Engineer: The target is UPF0235 protein HUU18_09860 from Phycisphaerae: MGDKSGESRGDTRPGGCRIALRVVPGSRRDSIVGWLGERLKVKIAAPPQDGRANQGVIRLLARALGVSEKSVTIINGEHMPEKVVEIAGVDPAWARQRLEGEMSRG

The starting nanobody, numbered sequentially along its chain, is: QVQLVESGGGLVQAEGSLRLSCLVSGDITFFAFMGWYRQAPGKQREFVARIFASGTINYADSVRGRFTISKDNSKKTLYLQMGSLQPEDTAVYYCRLKGDDDYWGQGTQVTVSS

Predicted starting complex, target first:
Amino acid sequence: MGDKSGESRGDTRPGGCRIALRVVPGSRRDSIVGWLGERLKVKIAAPPQDGRANQGVIRLLARALGVSEKSVTIINGEHMPEKVVEIAGVDPAWARQRLEGEMSRG
Amino acid sequence: QVQLVESGGGLVQAEGSLRLSCLVSGDITFFAFMGWYRQAPGKQREFVARIFASGTINYADSVRGRFTISKDNSKKTLYLQMGSLQPEDTAVYYCRLKGDDDYWGQGTQVTVSS
Repeated sequence: MGDKSGESRGDTRPGGCRIALRVVPGSRRDSIVGWLGERLKVKIAAPPQDGRANQGVIRLLARALGVSEKSVTIINGEHMPEKVVEIAGVDPAWARQRLEGEMSRG
Repeated sequence: QVQLVESGGGLVQAEGSLRLSCLVSGDITFFAFMGWYRQAPGKQREFVARIFASGTINYADSVRGRFTISKDNSKKTLYLQMGSLQPEDTAVYYCRLKGDDDYWGQGTQVTVSS
């Protein structure tokens, strides 16, 4: 755990992690693309309006990590392409490995 | 536009070694991973090895301990060092770069004779 972009300084709780994102809405399908610096780049099929892209982000991450959607909260950047999500009950190193597995699917 | 060009394939005796290279040309701003895949005649293309932008490396079980993937960012080149080669390693080997899009090379033939 470091002083990298997208992490809170109080971000030491066991079993939780925060992931900085770069979201591209209006894509052909939802996908986890790769790391752009410290931000996980994701493509979301839903348009950006009325919170639809945010729901797409929540669904995509929950499915990728095998957790409930309730465990995934957008804590910063609700209306910006650069977002931070908090995922309850997962270890950061485990989550990163799982997300890399999703990048290689296909 | 991104292009991948493999080289280093050829004919080698069993237990021999080869080093494959994959030169990346074009403008790459980021990628998720690069990797090697192979396809033997009449078989589906299969995963061999990959290296993520983070440095994480995966190998197929069939090559772990015999093959080594590496990259040289300054030369924009991905490598596959293949040791202890067996006839069942005979295949066309393909380089892959996965980023926003999925790029594949044309392949290089590796033939291992007994």

Analyst: Every structure and effect discussed here comes from computation, not measurement.

Engineer: The first mutant is Ser54→His in the binder's CDR2, where serine hydrogen-bonds to the target's Glu100. True or false: it no longer binds as well as the starting design, our template.

Analyst: True, it is predicted to bind less well, and it has no reliable pose. In this template, the larger ring may be unable to replace serine's hydrogen bond.

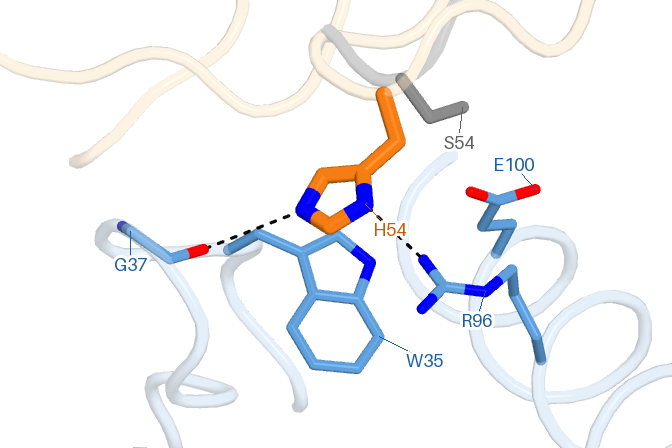
Ser54→His near target Trp35, Gly37, Arg96 and Glu100, with the old side chain gray, the new one orange and target residues blue. The close-ups each come from a single predicted structure, whose polar contacts are dashed; the description keeps to bonds found in a majority of the models.

Engineer: The binder's Phe52, also in CDR2, rests against the target's helical Glu100 and Met103. Where does Phe52→Met land relative to the template?

Analyst: Below it in predicted binding, with its placement uncertain. Methionine is hydrophobic too, but a flexible chain probably supports the helix less well than a flat ring.

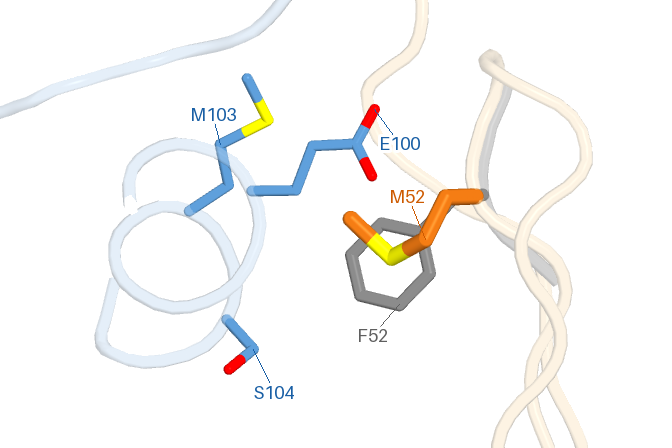
Phe52→Met with target Glu100, Met103 and Ser104.

Engineer: Arg50 in CDR2 lies against the target's Ser104. Hypothetically, would Arg50→Lys make binding worse or better?

Analyst: Worse, by prediction, and no dependable complex emerges. The positive charge is retained, so arginine's reach or broad guanidinium group may be what matters.

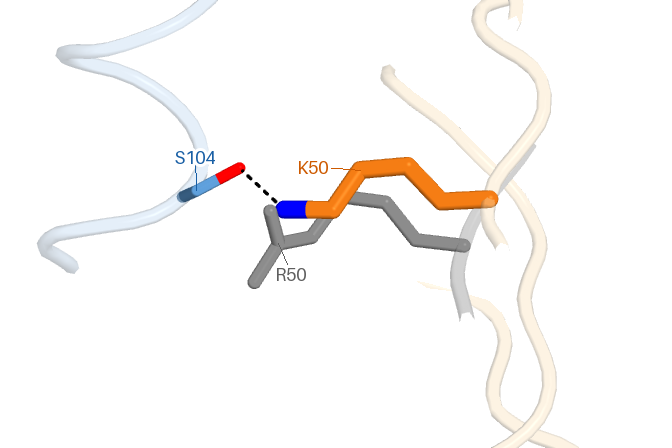
Arg50→Lys with target Ser104.

Engineer: Phe33 in the binder's CDR1 also touches the target's Ser104. How does Phe33→Tyr look for binding?

Analyst: Poor; predicted binding deteriorates and the docking is doubtful. Tyrosine adds only a hydroxyl, which may lack room or a partner there.

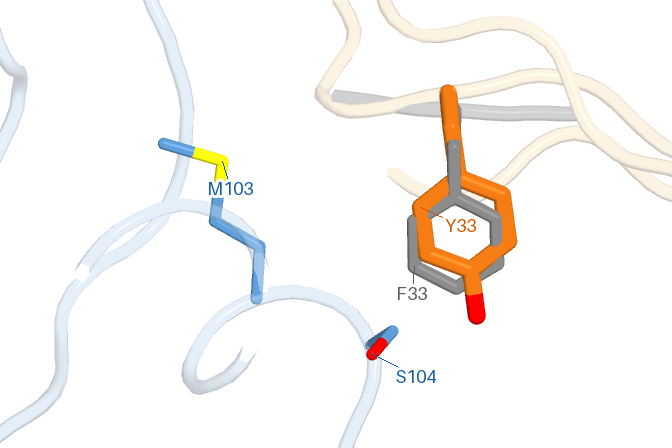
Phe33→Tyr with target Met103 and Ser104.

Engineer: Gly99 in CDR3 just grazes the target's Val33. What does Gly99→Tyr do to the strength of the complex?

Analyst: It is expected to weaken it, leaving no trustworthy pose. The loop may need glycine's backbone freedom, or have no space for a side chain.

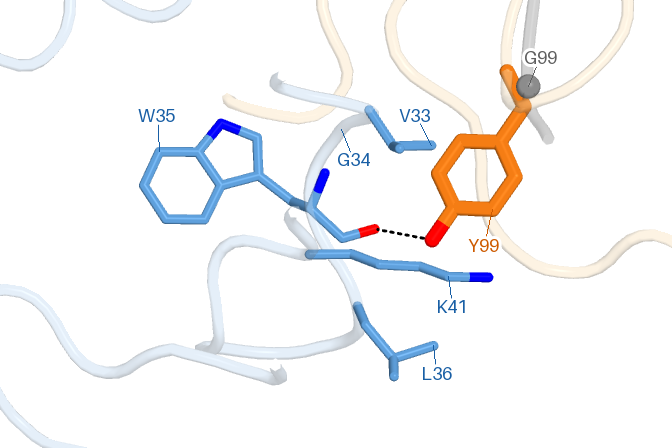
Gly99→Tyr with target Val33, Gly34, Trp35, Leu36 and Lys41.

Engineer: Ala32 in CDR1 sits against the target's Met103. True or false: with Ala32→Gln, the binder falls short of the template.

Analyst: True, and by a wide predicted margin. The binder's position becomes unclear. I suspect that a snug spot for a methyl group cannot take a long polar side chain.

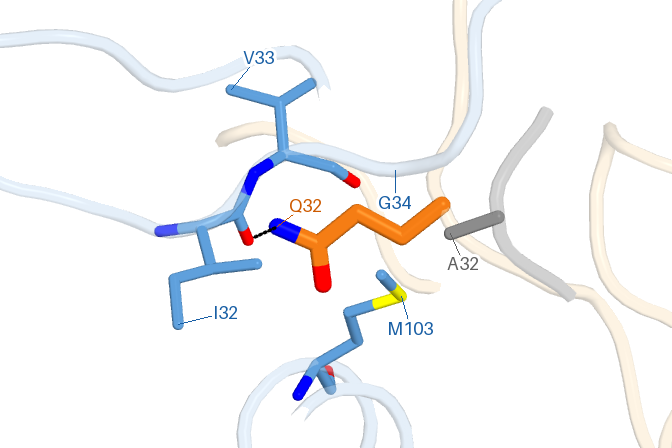
Ala32→Gln with target Ile32, Val33, Gly34 and Met103.

Engineer: Phe30 in CDR1 lies across the target's strand residues Val33, Gly34, Leu36 and Lys41. Where does Phe30→Trp land?

Analyst: Far above the template in predicted binding, so it becomes the new template. Tryptophan keeps Leu36 and Lys41, leaves Val33 and Gly34, and reaches Arg22, Trp35, Arg39 and Leu40. Its larger ring plausibly covers more of the sheet, including the nonpolar stems of the basic side chains.

Other binder residues adjust too. Phe31 gains a backbone-to-backbone hydrogen bond with target Trp35, Phe52 meets Ser104, and Ser54 adds a hydrogen bond involving backbone with Glu100, while Thr56 loses its bond to Glu100.

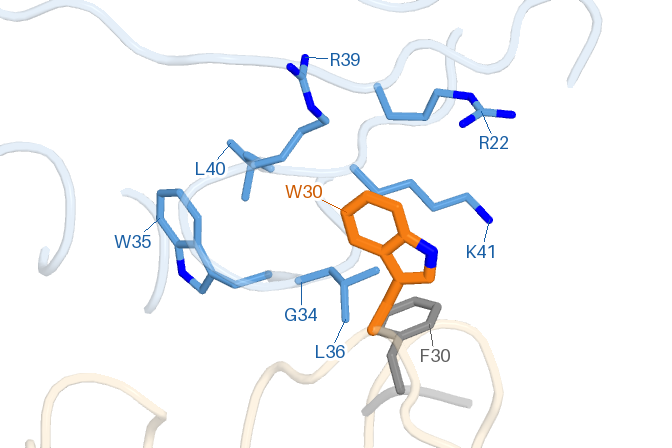
Phe30→Trp with target Arg22, Gly34, Trp35, Leu36, Arg39, Leu40 and Lys41.

Engineer: With Trp30 in place, the binder's Phe33 still contacts the target's Ser104. Would Phe33→Leu make binding worse or better?

Analyst: Much worse in the prediction, with no settled binding mode. Since tyrosine also loses ground, this position seems to need phenylalanine's particular shape, beyond being hydrophobic or aromatic.

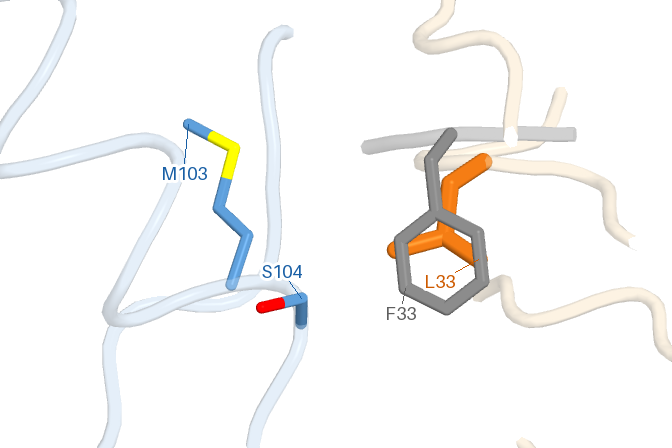
Phe33→Leu with target Met103 and Ser104.

Engineer: The binder's Phe52 now spans the target's Glu100 and Ser104. How does Phe52→Leu look?

Analyst: Very poor; computed binding drops sharply. Leucine keeps Glu100 but loses Ser104, and the binder's Arg50 loses Ser104 as well. The ring apparently bridges a turn of helix that leucine cannot, and may help position Arg50.

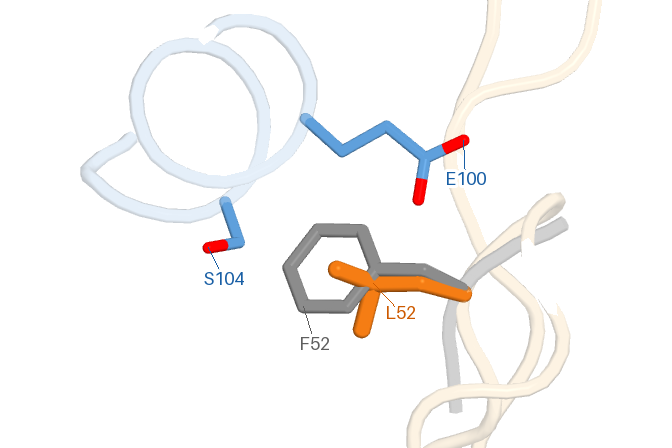
Phe52→Leu with target Glu100 and Ser104.

Engineer: At that same contact with Glu100 and Ser104, what does Phe52→Asn do to the complex?

Analyst: It greatly weakens it in the prediction, and no convincing arrangement appears. A small amide could hydrogen-bond to these polar residues, but together with methionine and leucine, the result suggests that a broad ring matters more.

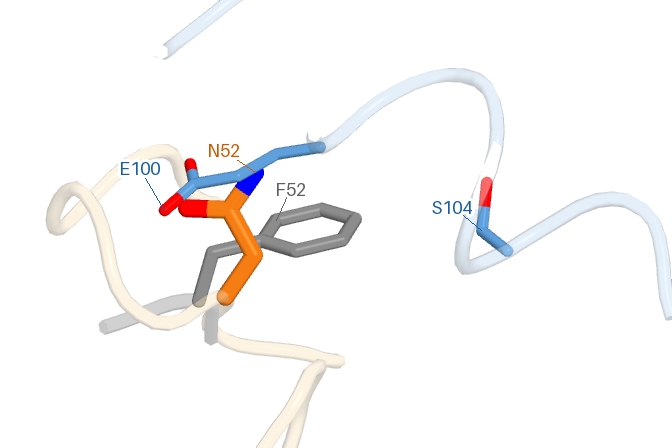
Phe52→Asn laid onto the earlier design's pose, with target Glu100 and Ser104.

Engineer: Asp100 in the binder's CDR3 leans on the target's Lys41 and forms salt bridges with it and Lys43. True or false: Asp100→Asn binds less well than the template.

Analyst: True, it is expected to bind far less well, and its pose is unreliable. Asparagine is nearly the same size but neutral, which points to the negative charge as the important feature.

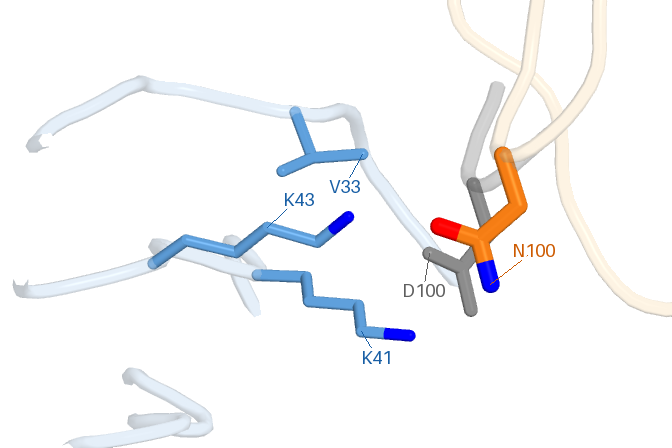
Asp100→Asn with target Val33, Lys41 and Lys43.

Engineer: The binder's Ala32 still touches the target's Met103. Where does Ala32→Phe land?

Analyst: Far below the template in predicted binding, without a credible docking. A ring can pair well with methionine, but here there is probably too little room.

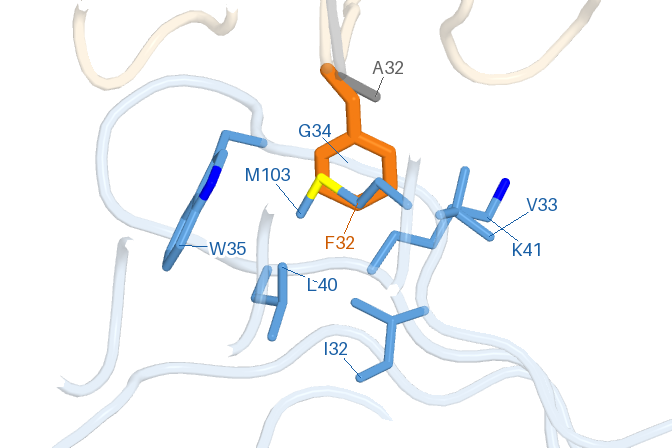
Ala32→Phe laid onto the earlier design's pose, with target Ile32, Val33, Gly34, Trp35, Leu40, Lys41 and Met103.

Engineer: The binder's Gly99 makes only glancing contact with the target's Val33. Would Gly99→Ser make binding worse or better?

Analyst: Far worse, as modelled, and the placement is again uncertain. That faint contact does not explain it. With both a small and a large replacement faring badly, glycine may permit a turn that CDR3 needs.

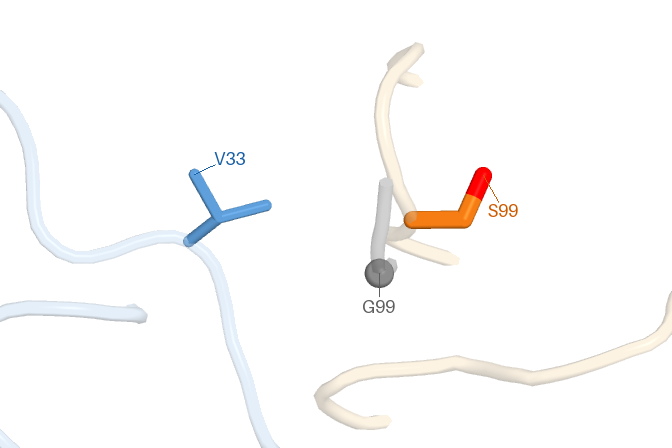
Gly99→Ser with target Val33.

Engineer: How does Ala32→Leu look, at the binder's contact with target Met103?

Analyst: Very poor; predicted binding falls steeply, with no firm pose. Polar, aromatic and aliphatic replacements all do badly here, so size is the likely common problem.

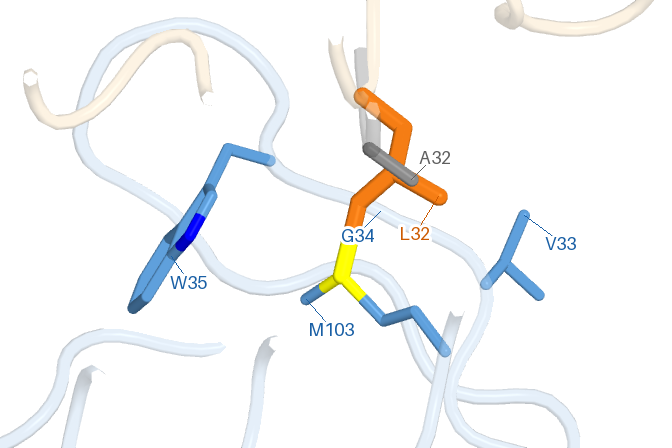
Ala32→Leu with target Val33, Gly34, Trp35 and Met103.

Engineer: In the Trp30 template, the binder's Ser54 touches the target's Arg96 and hydrogen-bonds to Glu100, through both side chain and backbone. What does Ser54→His do to this complex?

Analyst: It strengthens it in the prediction, and the template now carries Trp30 and His54. Histidine gives up the bonds to Glu100, but lies against the target's Trp35 and Arg96 and hydrogen-bonds to the backbone of Gly37. The binder's Thr56 packs against Glu100 and regains its hydrogen bond there, while Asp100 loses its salt bridge to Lys43.

The same change is unfavorable with Phe30. Perhaps Trp30 seats the binder so that histidine can reach these partners, which would make its value depend on the template.

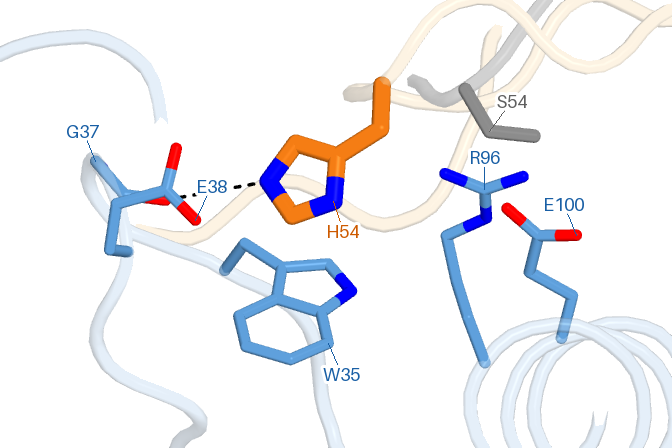
Ser54→His with target Trp35, Gly37, Glu38, Arg96 and Glu100.

Engineer: Phe31 in CDR1 has that backbone hydrogen bond to the target's Trp35. True or false: with Phe31→Leu, the binder no longer matches the template.

Analyst: False; it is predicted to bind better now, so Leu31 joins the template. The backbone bond persists, as it needs no particular side chain. The contacts are unchanged and do not explain the gain.

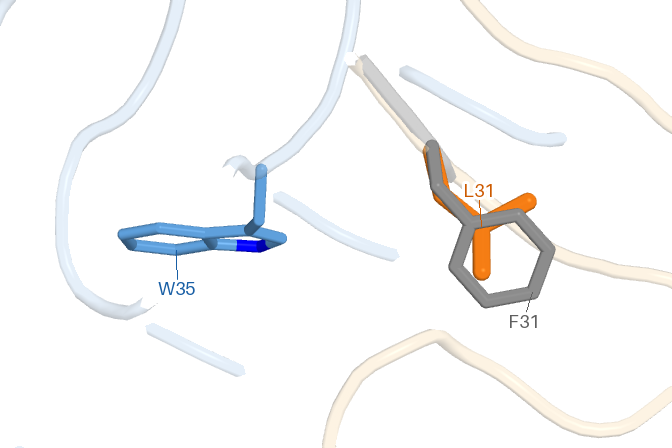
Phe31→Leu with target Trp35.

Engineer: The binder's Asp100 now packs and forms a salt bridge with the target's Lys41 alone. Where does Asp100→Tyr land?

Analyst: Far below the template in predicted binding, with no well-defined complex. Like asparagine, tyrosine removes the charge, and any packing along the lysine seems unable to compensate.

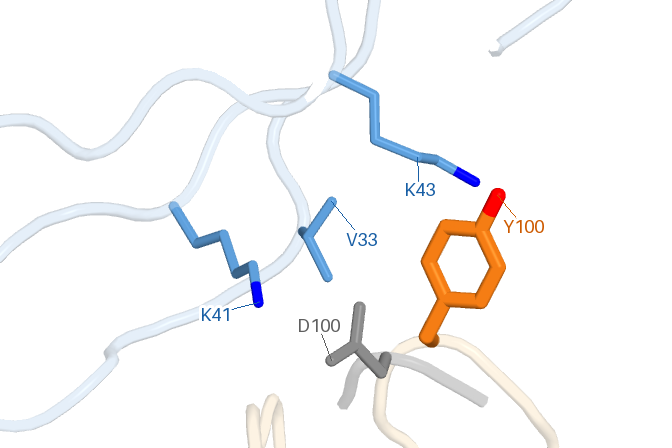
Asp100→Tyr with target Val33, Lys41 and Lys43.

Engineer: Which design comes out best overall?

Analyst: The one combining Phe30→Trp, Ser54→His and Phe31→Leu. It is predicted to bind far better than the start, with a confidently modelled interface. Its sequence is: QVQLVESGGGLVQAEGSLRLSCLVSGDITWLAFMGWYRQAPGKQREFVARIFAHGTINYADSVRGRFTISKDNSKKTLYLQMGSLQPEDTAVYYCRLKGDDDYWGQGTQVTVSS

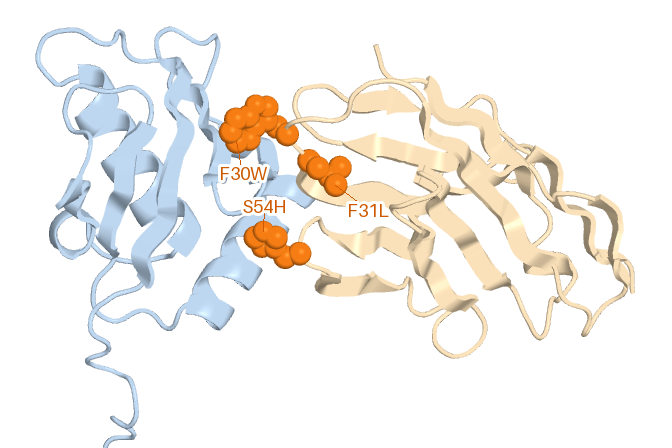
The whole final complex, with the target pale blue, the binder pale orange and side chains that differ from the start as orange spheres.

Engineer: What does this target want from a binder?

Analyst: The predictions favor a grip on both its sheet and the neighboring helix. On the sheet, they favor a large aromatic at binder position 30, where tryptophan covers target Arg22, Trp35, Leu36, Arg39 and Lys41. Position 31 supplies a backbone bond to Trp35, with leucine preferred to phenylalanine, and position 100 needs a negative charge facing Lys41.

Along the helix, they favor a small alanine at binder position 32 against Met103, phenylalanines at 33 and 52 and arginine at 50 around Ser104, and Thr56 bonding to Glu100. With Trp30 present, histidine at 54 links the two surfaces, touching Trp35 and hydrogen-bonding to the target's Gly37 and Arg96.

They argue against enlarging the binder's Ala32, replacing Gly99 or neutralizing Asp100, and against even conservative substitutions at Phe33, Arg50 and Phe52.